Q: The target is the DNA mismatch repair protein MutS from Opitutae. The site mixes acidic side chains, hydrophobic patches and loop backbone, so a binder has to cover greasy surface without stranding polar groups. How does a 66-residue helical minibinder manage that?

Target sequence: MSDNPDDPIEFEINGELDLHTFRPQEVGELVPDYIGLCLEKEITRVRIIHGKGIGTLRETVHAILKKDGRVKDFYLADQTEGGWGATIAFLQKQ

Starting binder: SYEEEIEALDEIMRMYRRLLAETSELLKSGAISKLTAQKDFLKHYRAYKRARKERDAVREALKAAQ

Modelled complex:
């Protein structure tokens, strides 16, 4: 384990973020943080699972994505992409 | 002093880096699920970034004072 506090964080991610265990209040920083991590690992297609419900978490996620300049575009997933209440986002470095 | 604040924040950053490494090891060994690991990774990563942001702000204040 490197003792340099600025060394890159090493762990595996696959571009999928499951928000079922988080409250909407928590996602305001989690989504941008995950986007940053994905770009650091050169992952530019991200699948964010927010659920279908009444849409509170979905609307929160979409608001975050709309204002983040690292997001080129996003759309609700269909059944072939997990149709489970997920959003697909495409990223770009700034 | 600014230097003491920076060192304290560096220590906090090191602590969260150790927690992230531990979470990774628990996932690899099967001691925690993928979902639990994701939750813990993101919470520790967020705390790390907050500490780094604060430390960088203190560094800028130190530079401005010199």
């Amino acid at each position: 384990m490197s003792d340099n506090p600025d060394d890159p964080i090493e762990f595996e991610i696959n571009g999928e973020l499951d928000l079922h265990t988080f409250r909407p209040q928590e996602v305001g920083e989690l989504v941008p943080d995950y986007i940053g991590l994905c770009l650091e690992k050169e992952i530019t297609r991200v699948r964010i699972i927010h659920g279908k419900g009444i849409g509170t978490l979905r609307e929160t996620v979409h608001a975050i994505l709309k204002k983040d300049g690292r997001v080129k575009d996003f759309y609700l997933a269909d059944q072939t992409e997990g149709g489970w209440g997920a959003t697909i986002a495409f990223l770009q470095k700034q | 002093s600014y230097e003491e604040e920076i060192e304290a924040l560096d220590e906090i950053m090191r602590m969260y880096r150790r927690l992230l490494a531990e979470t990774s090891e628990l996932l690899k060994s099967g001691a925690i699920s993928k979902l639990t690991a994701q939750k813990d990774f993101l919470k520790h990563y967020r705390a790390y970034k907050r500490a780094r942001k604060e430390r960088d702000a203190v560094r800028e204040a130190l530079k401005a004072a010199q």

A: We can compare variants, each with the incumbent, the best design so far. All structures and binding effects here are computed, not measured.

Q: Binder Y45, on helix 2, lies against target I9, D33 and L37. Is predicted binding increased, decreased or unchanged by Y45I?

A: Increased, in the prediction, making this design the incumbent. Isoleucine keeps target I9 and L37 and trades D33 for F11, while binder K49 gains a salt bridge to target E40. A compact, nonpolar side chain probably suits this hydrophobic patch.

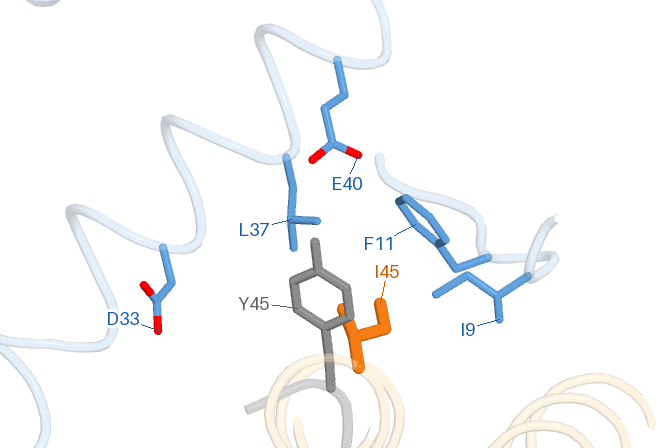
Y45I beside target I9, F11, D33, L37 and E40, with the old side chain gray, the new one orange and target residues blue. Each close-up shows one of several predicted models, with close polar atoms joined by dashes; the text counts only contacts that most of the models share.

Q: Binder Y48, on helix 2, hydrogen-bonds to the backbone of target P5 and touches I9. Does Y48R cost us any binding?

A: Yes, a large loss is predicted, and the binder has no reliable placement. That leaves no contacts to interpret, though a long, charged side chain may sit poorly beside proline and isoleucine.

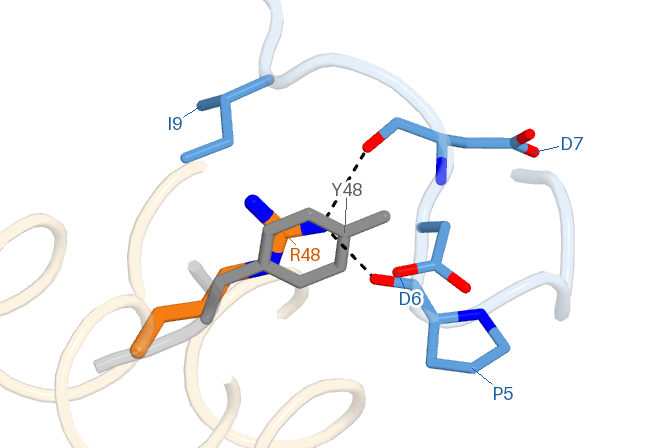
Y48R with target P5, D6, D7 and I9.

Q: Binder F41, on helix 2, only grazes target F11 and E12. Good or bad for binding: F41M?

A: Bad, in the prediction. Methionine does settle against target F11, so the contacts don't readily explain it. A rigid ring may support the interface better than a flexible chain.

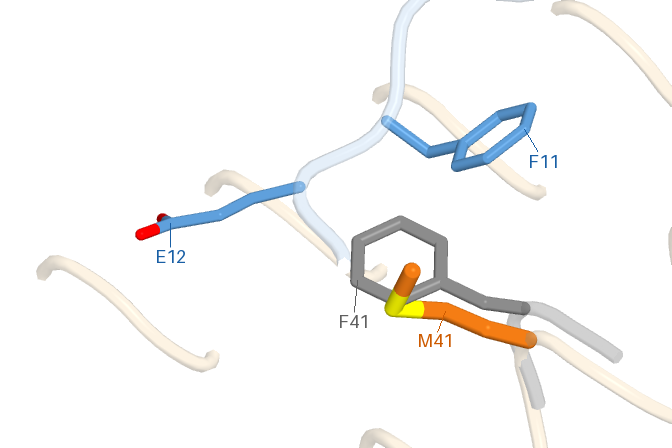
F41M near target F11 and E12.

Q: Binder R17, on helix 1, hydrogen-bonds to the backbone of target S2 and rests on P5 and I9. I need a binder at least as good as the incumbent. Does R17F clear that bar?

A: No, it is predicted to fall far short, with no dependable bound arrangement. Phenylalanine's side chain cannot donate hydrogen bonds, and it gives up positive charge beside an acidic loop. Either could matter.

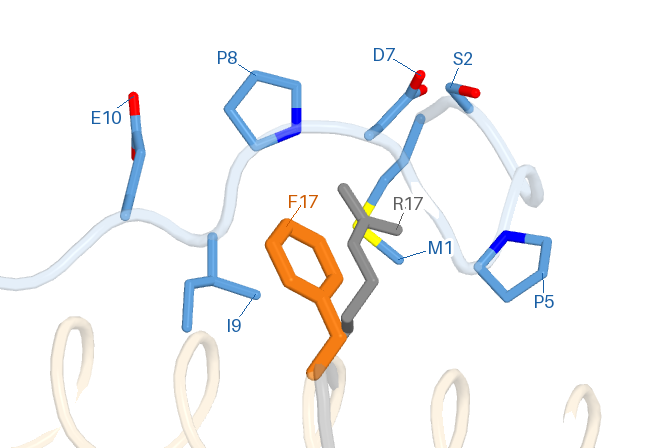
R17F, laid onto the earlier design's pose, with target M1, S2, P5, D7, P8, I9 and E10.

Q: Binder Q38, on helix 2, hydrogen-bonds to the backbone of target E16 and D18 and touches L17. How would you classify Q38Y?

A: Predicted binding is sharply decreased, and how the chains meet becomes uncertain. Glutamine's amide can both donate and accept hydrogen bonds along a strand, a pairing that bulky tyrosine probably cannot reproduce.

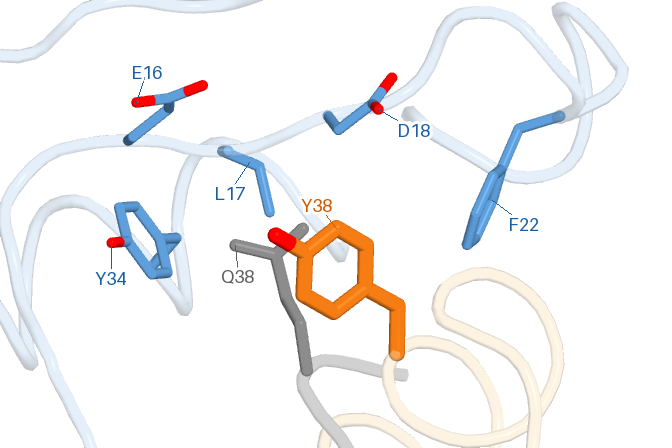
Q38Y with target E16, L17, D18, F22 and Y34.

Q: Next door, binder K39 leans on target F22. Does K39H cost us anything?

A: No, it brings a large predicted gain and becomes the incumbent. Histidine keeps target F22 while touching and hydrogen-bonding to T21. Its small polar ring seems to satisfy both loop residues at once.

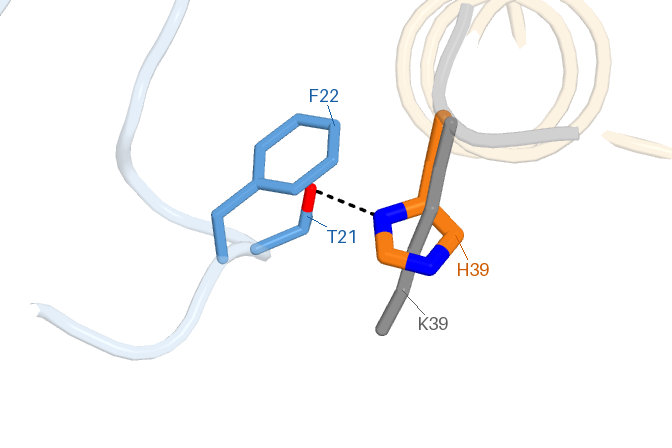
K39H beside target T21 and F22.

Q: Binder I45 now contacts target F11 and L37. Good or bad for binding: the reversal, I45Y?

A: Bad, as modelled, so isoleucine stays. Tyrosine touches target I9 and L37, and binder K49 loses its contact with target L37 and its salt bridge to E40. This agrees with the earlier comparison, and suggests that isoleucine helps partly through its neighbor.

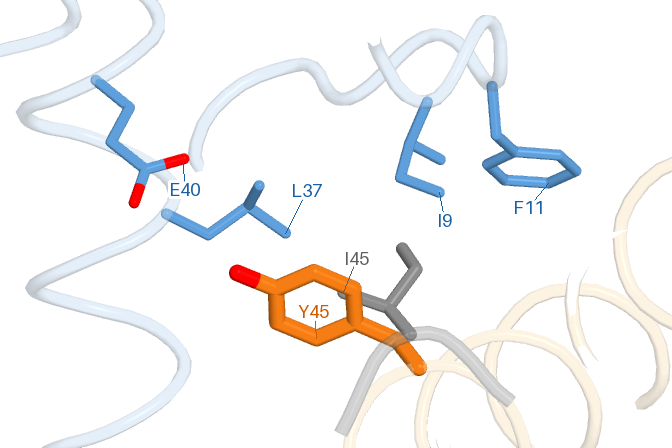
I45Y with target I9, F11, L37 and E40.

Q: Binder H39 rests against target T21 and F22 and hydrogen-bonds to T21. Is H39D at least as good as the incumbent?

A: No, it falls far short in the prediction. Aspartate keeps both the hydrogen bond and the contact with target T21, but no longer reaches F22. The hydrogen bond alone seems insufficient, and a negative charge may also be unwelcome on this acidic surface.

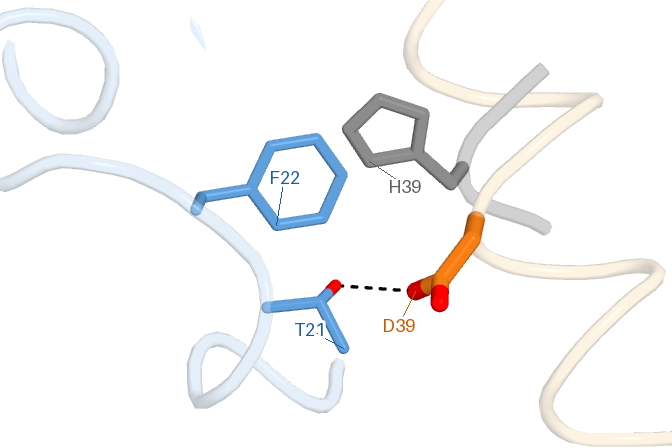
H39D beside target T21 and F22.

Q: Binder L20, on helix 1, touches target I9. Is binding increased, decreased or unchanged by L20I?

A: Predicted binding is about unchanged, and the incumbent keeps leucine. Isoleucine also touches target I9, so the two isomers appear to do the same job.

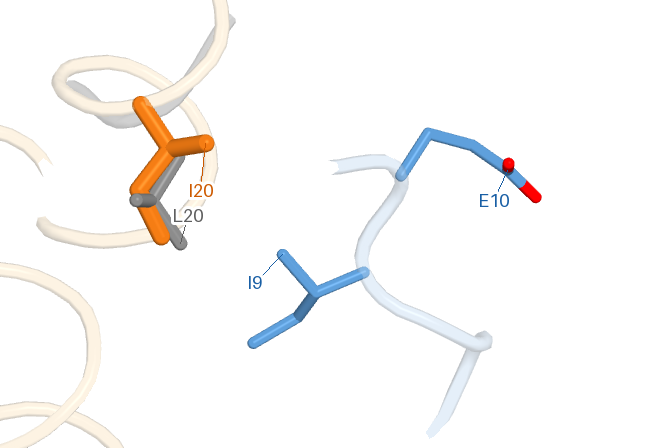
L20I near target I9 and E10.

Q: Now take L20I/L35Q/K43T/I45Y. Binder L20 touches target I9. On helix 2, binder L35 meets target D18 and T21, binder K43 has no steady partner, and binder I45 meets target F11 and L37. Does this set cost us binding?

A: No, it gains binding, by prediction, and the whole set enters the incumbent. Binder Q35 hydrogen-bonds to target H20 and touches T21, while binder I20 spans target I9 and F11. Binder T43 skims target F22, and binder Y45 lies on target I9 and L37.

Alone, L20I is neutral and I45Y unfavorable, which points toward L35Q, K43T or a joint effect. The new hydrogen bond is a plausible contributor, but no design isolates it.

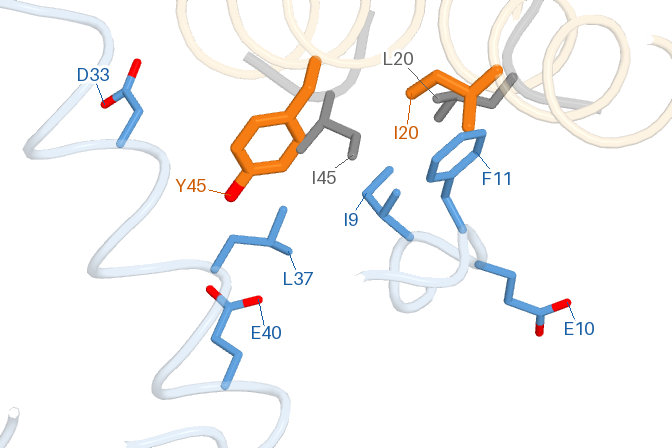
The L20I/I45Y substitutions with target I9, E10, F11, D33, L37 and E40.

Q: Binder R17 now touches target P5 and D7 and hydrogen-bonds to the backbone of D7 and P8. Binder T23 and S24, also on helix 1, contact target F11, and binder R50, on helix 2, pairs with target E29. Good or bad for binding: R17Y/T23L/S24L/R50K?

A: Bad, and the predicted loss is large. Binder Y17 still hydrogen-bonds to that backbone but carries no charge. Binder L24 holds target F11, which binder L23 hardly reaches, and binder K50 lacks the salt bridge. Poorer charge pairing may be responsible, though no single substitution can be blamed.

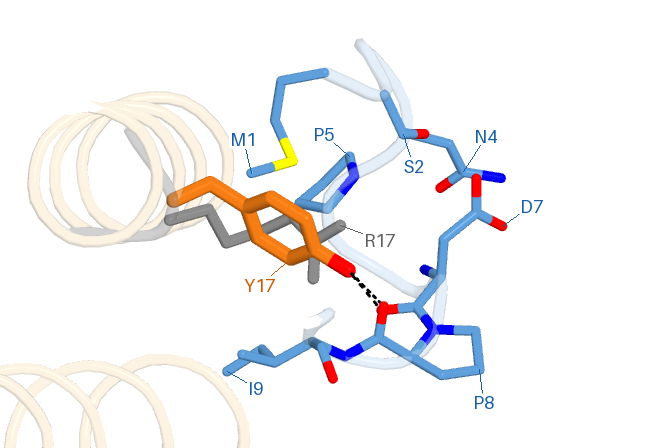
The R17Y substitution with target M1, S2, N4, P5, D7, P8 and I9.

Q: Binder D10, on helix 1, sits against target P5. Does D10V clear the bar set by the incumbent?

A: Yes, it roughly matches it, according to the prediction, and the incumbent stands. Valine touches the same proline, suggesting that this contact doesn't depend on charge.

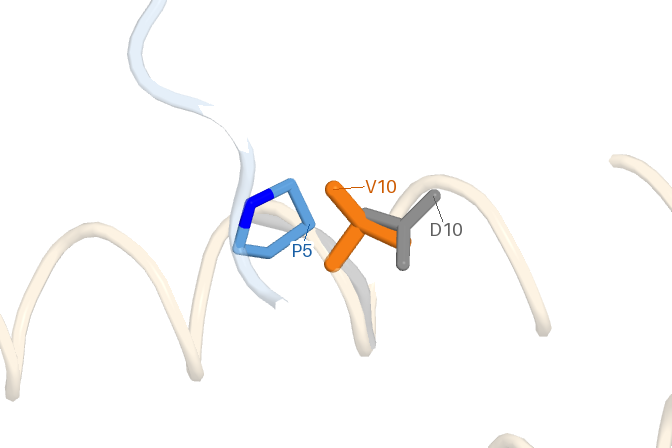
D10V beside target P5.

Q: Binder H39 contacts target T21 and F22, with a hydrogen bond to T21. How do you classify H39W?

A: Predicted binding is greatly decreased. Tryptophan keeps target F22 but loses T21, and binder R46 loses its salt bridge to target E26. Aromatic character alone seems insufficient, and the larger ring probably cannot place its donor where histidine does.

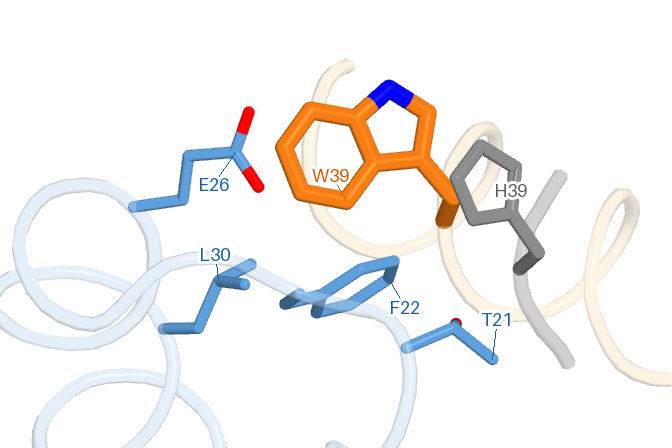
H39W with target T21, F22, E26 and L30.

Q: Binder R46, on helix 2, forms salt bridges with target E26 and E29 and touches L30. Is there a cost to R46T?

A: No cost; binding is expected to hold, though the incumbent keeps arginine. Threonine contacts target L30 and D33, and binder Y45 also reaches target D33. The new packing may offset the lost salt bridges, or those may contribute little in competition with water.

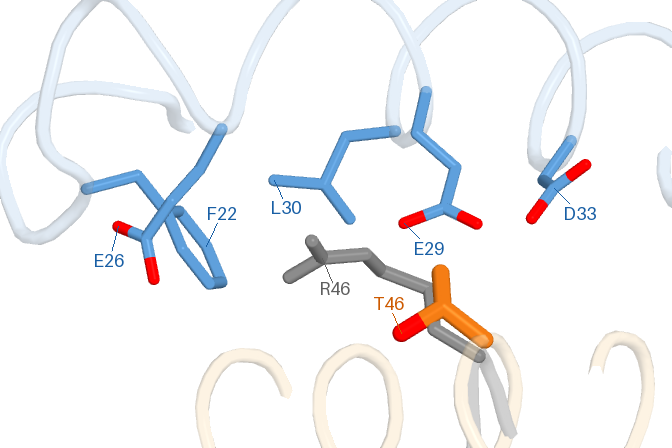
R46T with target F22, E26, E29, L30 and D33.

Q: Binder T23 rests on target F11. Good or bad for binding: T23V?

A: Neither, as modelled, and the incumbent stays. Valine has nearly threonine's shape and keeps the contact, so the hydroxyl appears dispensable.

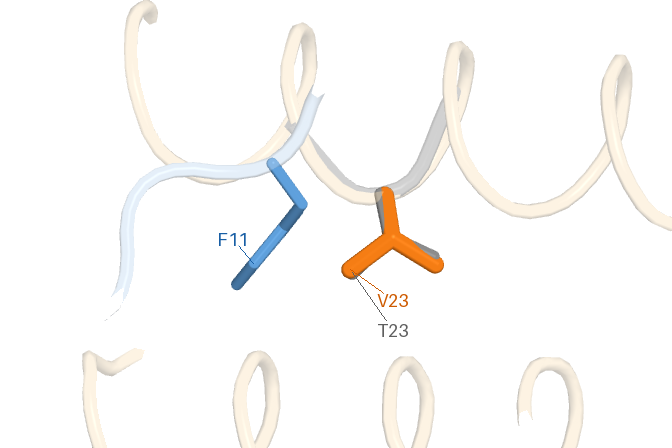
T23V beside target F11.

Q: Binder Y48 still hydrogen-bonds to the backbone of target P5 and touches I9. Is Y48V at least as good as the incumbent?

A: Yes, it is predicted to be about level, and tyrosine is retained. Valine makes no lasting target contact, but binder R52 picks up a hydrogen bond to the backbone of target P5, perhaps compensating. The Y48R result therefore probably reflects what arginine introduces more than what tyrosine provides.

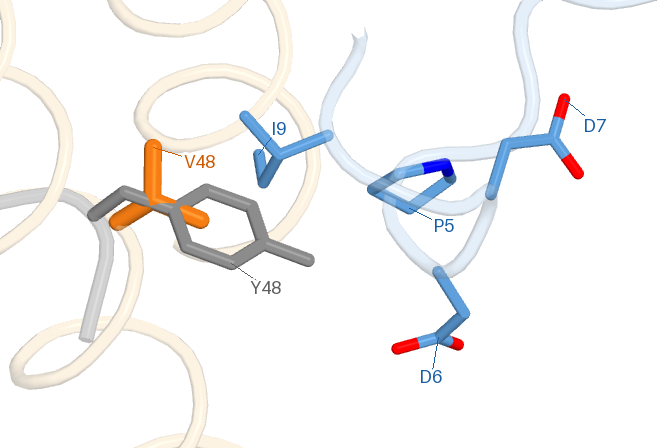
Y48V with target P5, D6, D7 and I9.

Q: Which design comes out best overall?

A: The one carrying L20I/L35Q/K39H/K43T relative to the start. It is predicted to bind far better than the starting binder, with a confidently modelled interface.

Its sequence: SYEEEIEALDEIMRMYRRLIAETSELLKSGAISKQTAQHDFLTHYRAYKRARKERDAVREALKAAQ

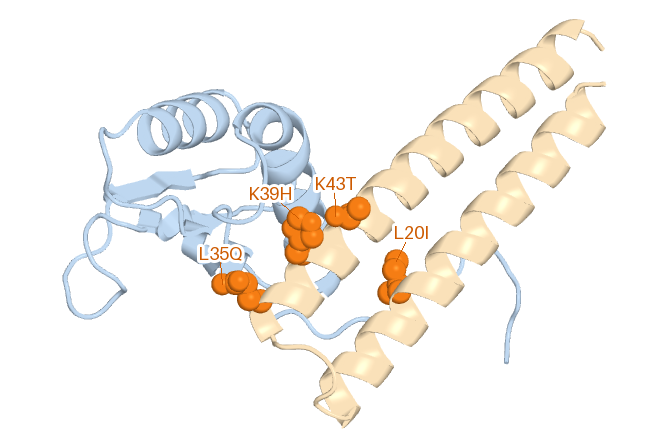
The final complex, with the target pale blue, the binder pale orange and side chains that differ from the start as orange spheres.

Q: What does this target want from a binder?

A: The predictions favor well-fitted polar side chains around a hydrophobic center. Binder R17 brings positive charge and hydrogen bonds to the target loop at D7 and P8. Binder Q38 offers an amide to the backbone of target E16 and D18, and binder H39 engages both target T21 and F22. Glutamine at binder position 35 may help, though it appears only in combination.

In the center, target I9, F11 and L37 call for hydrophobic partners. On the binder, phenylalanine is favored over methionine at 41, and isoleucine over tyrosine at 45 when compared alone, even though the best design carries tyrosine.

Binder positions 10, 20, 23 and 46 tolerate the single substitutions tried, and 48 accepts valine. The predictions argue against phenylalanine at 17, tyrosine at 38, aspartate or tryptophan at 39, and arginine at 48, however inviting the acidic surface makes an extra positive charge look.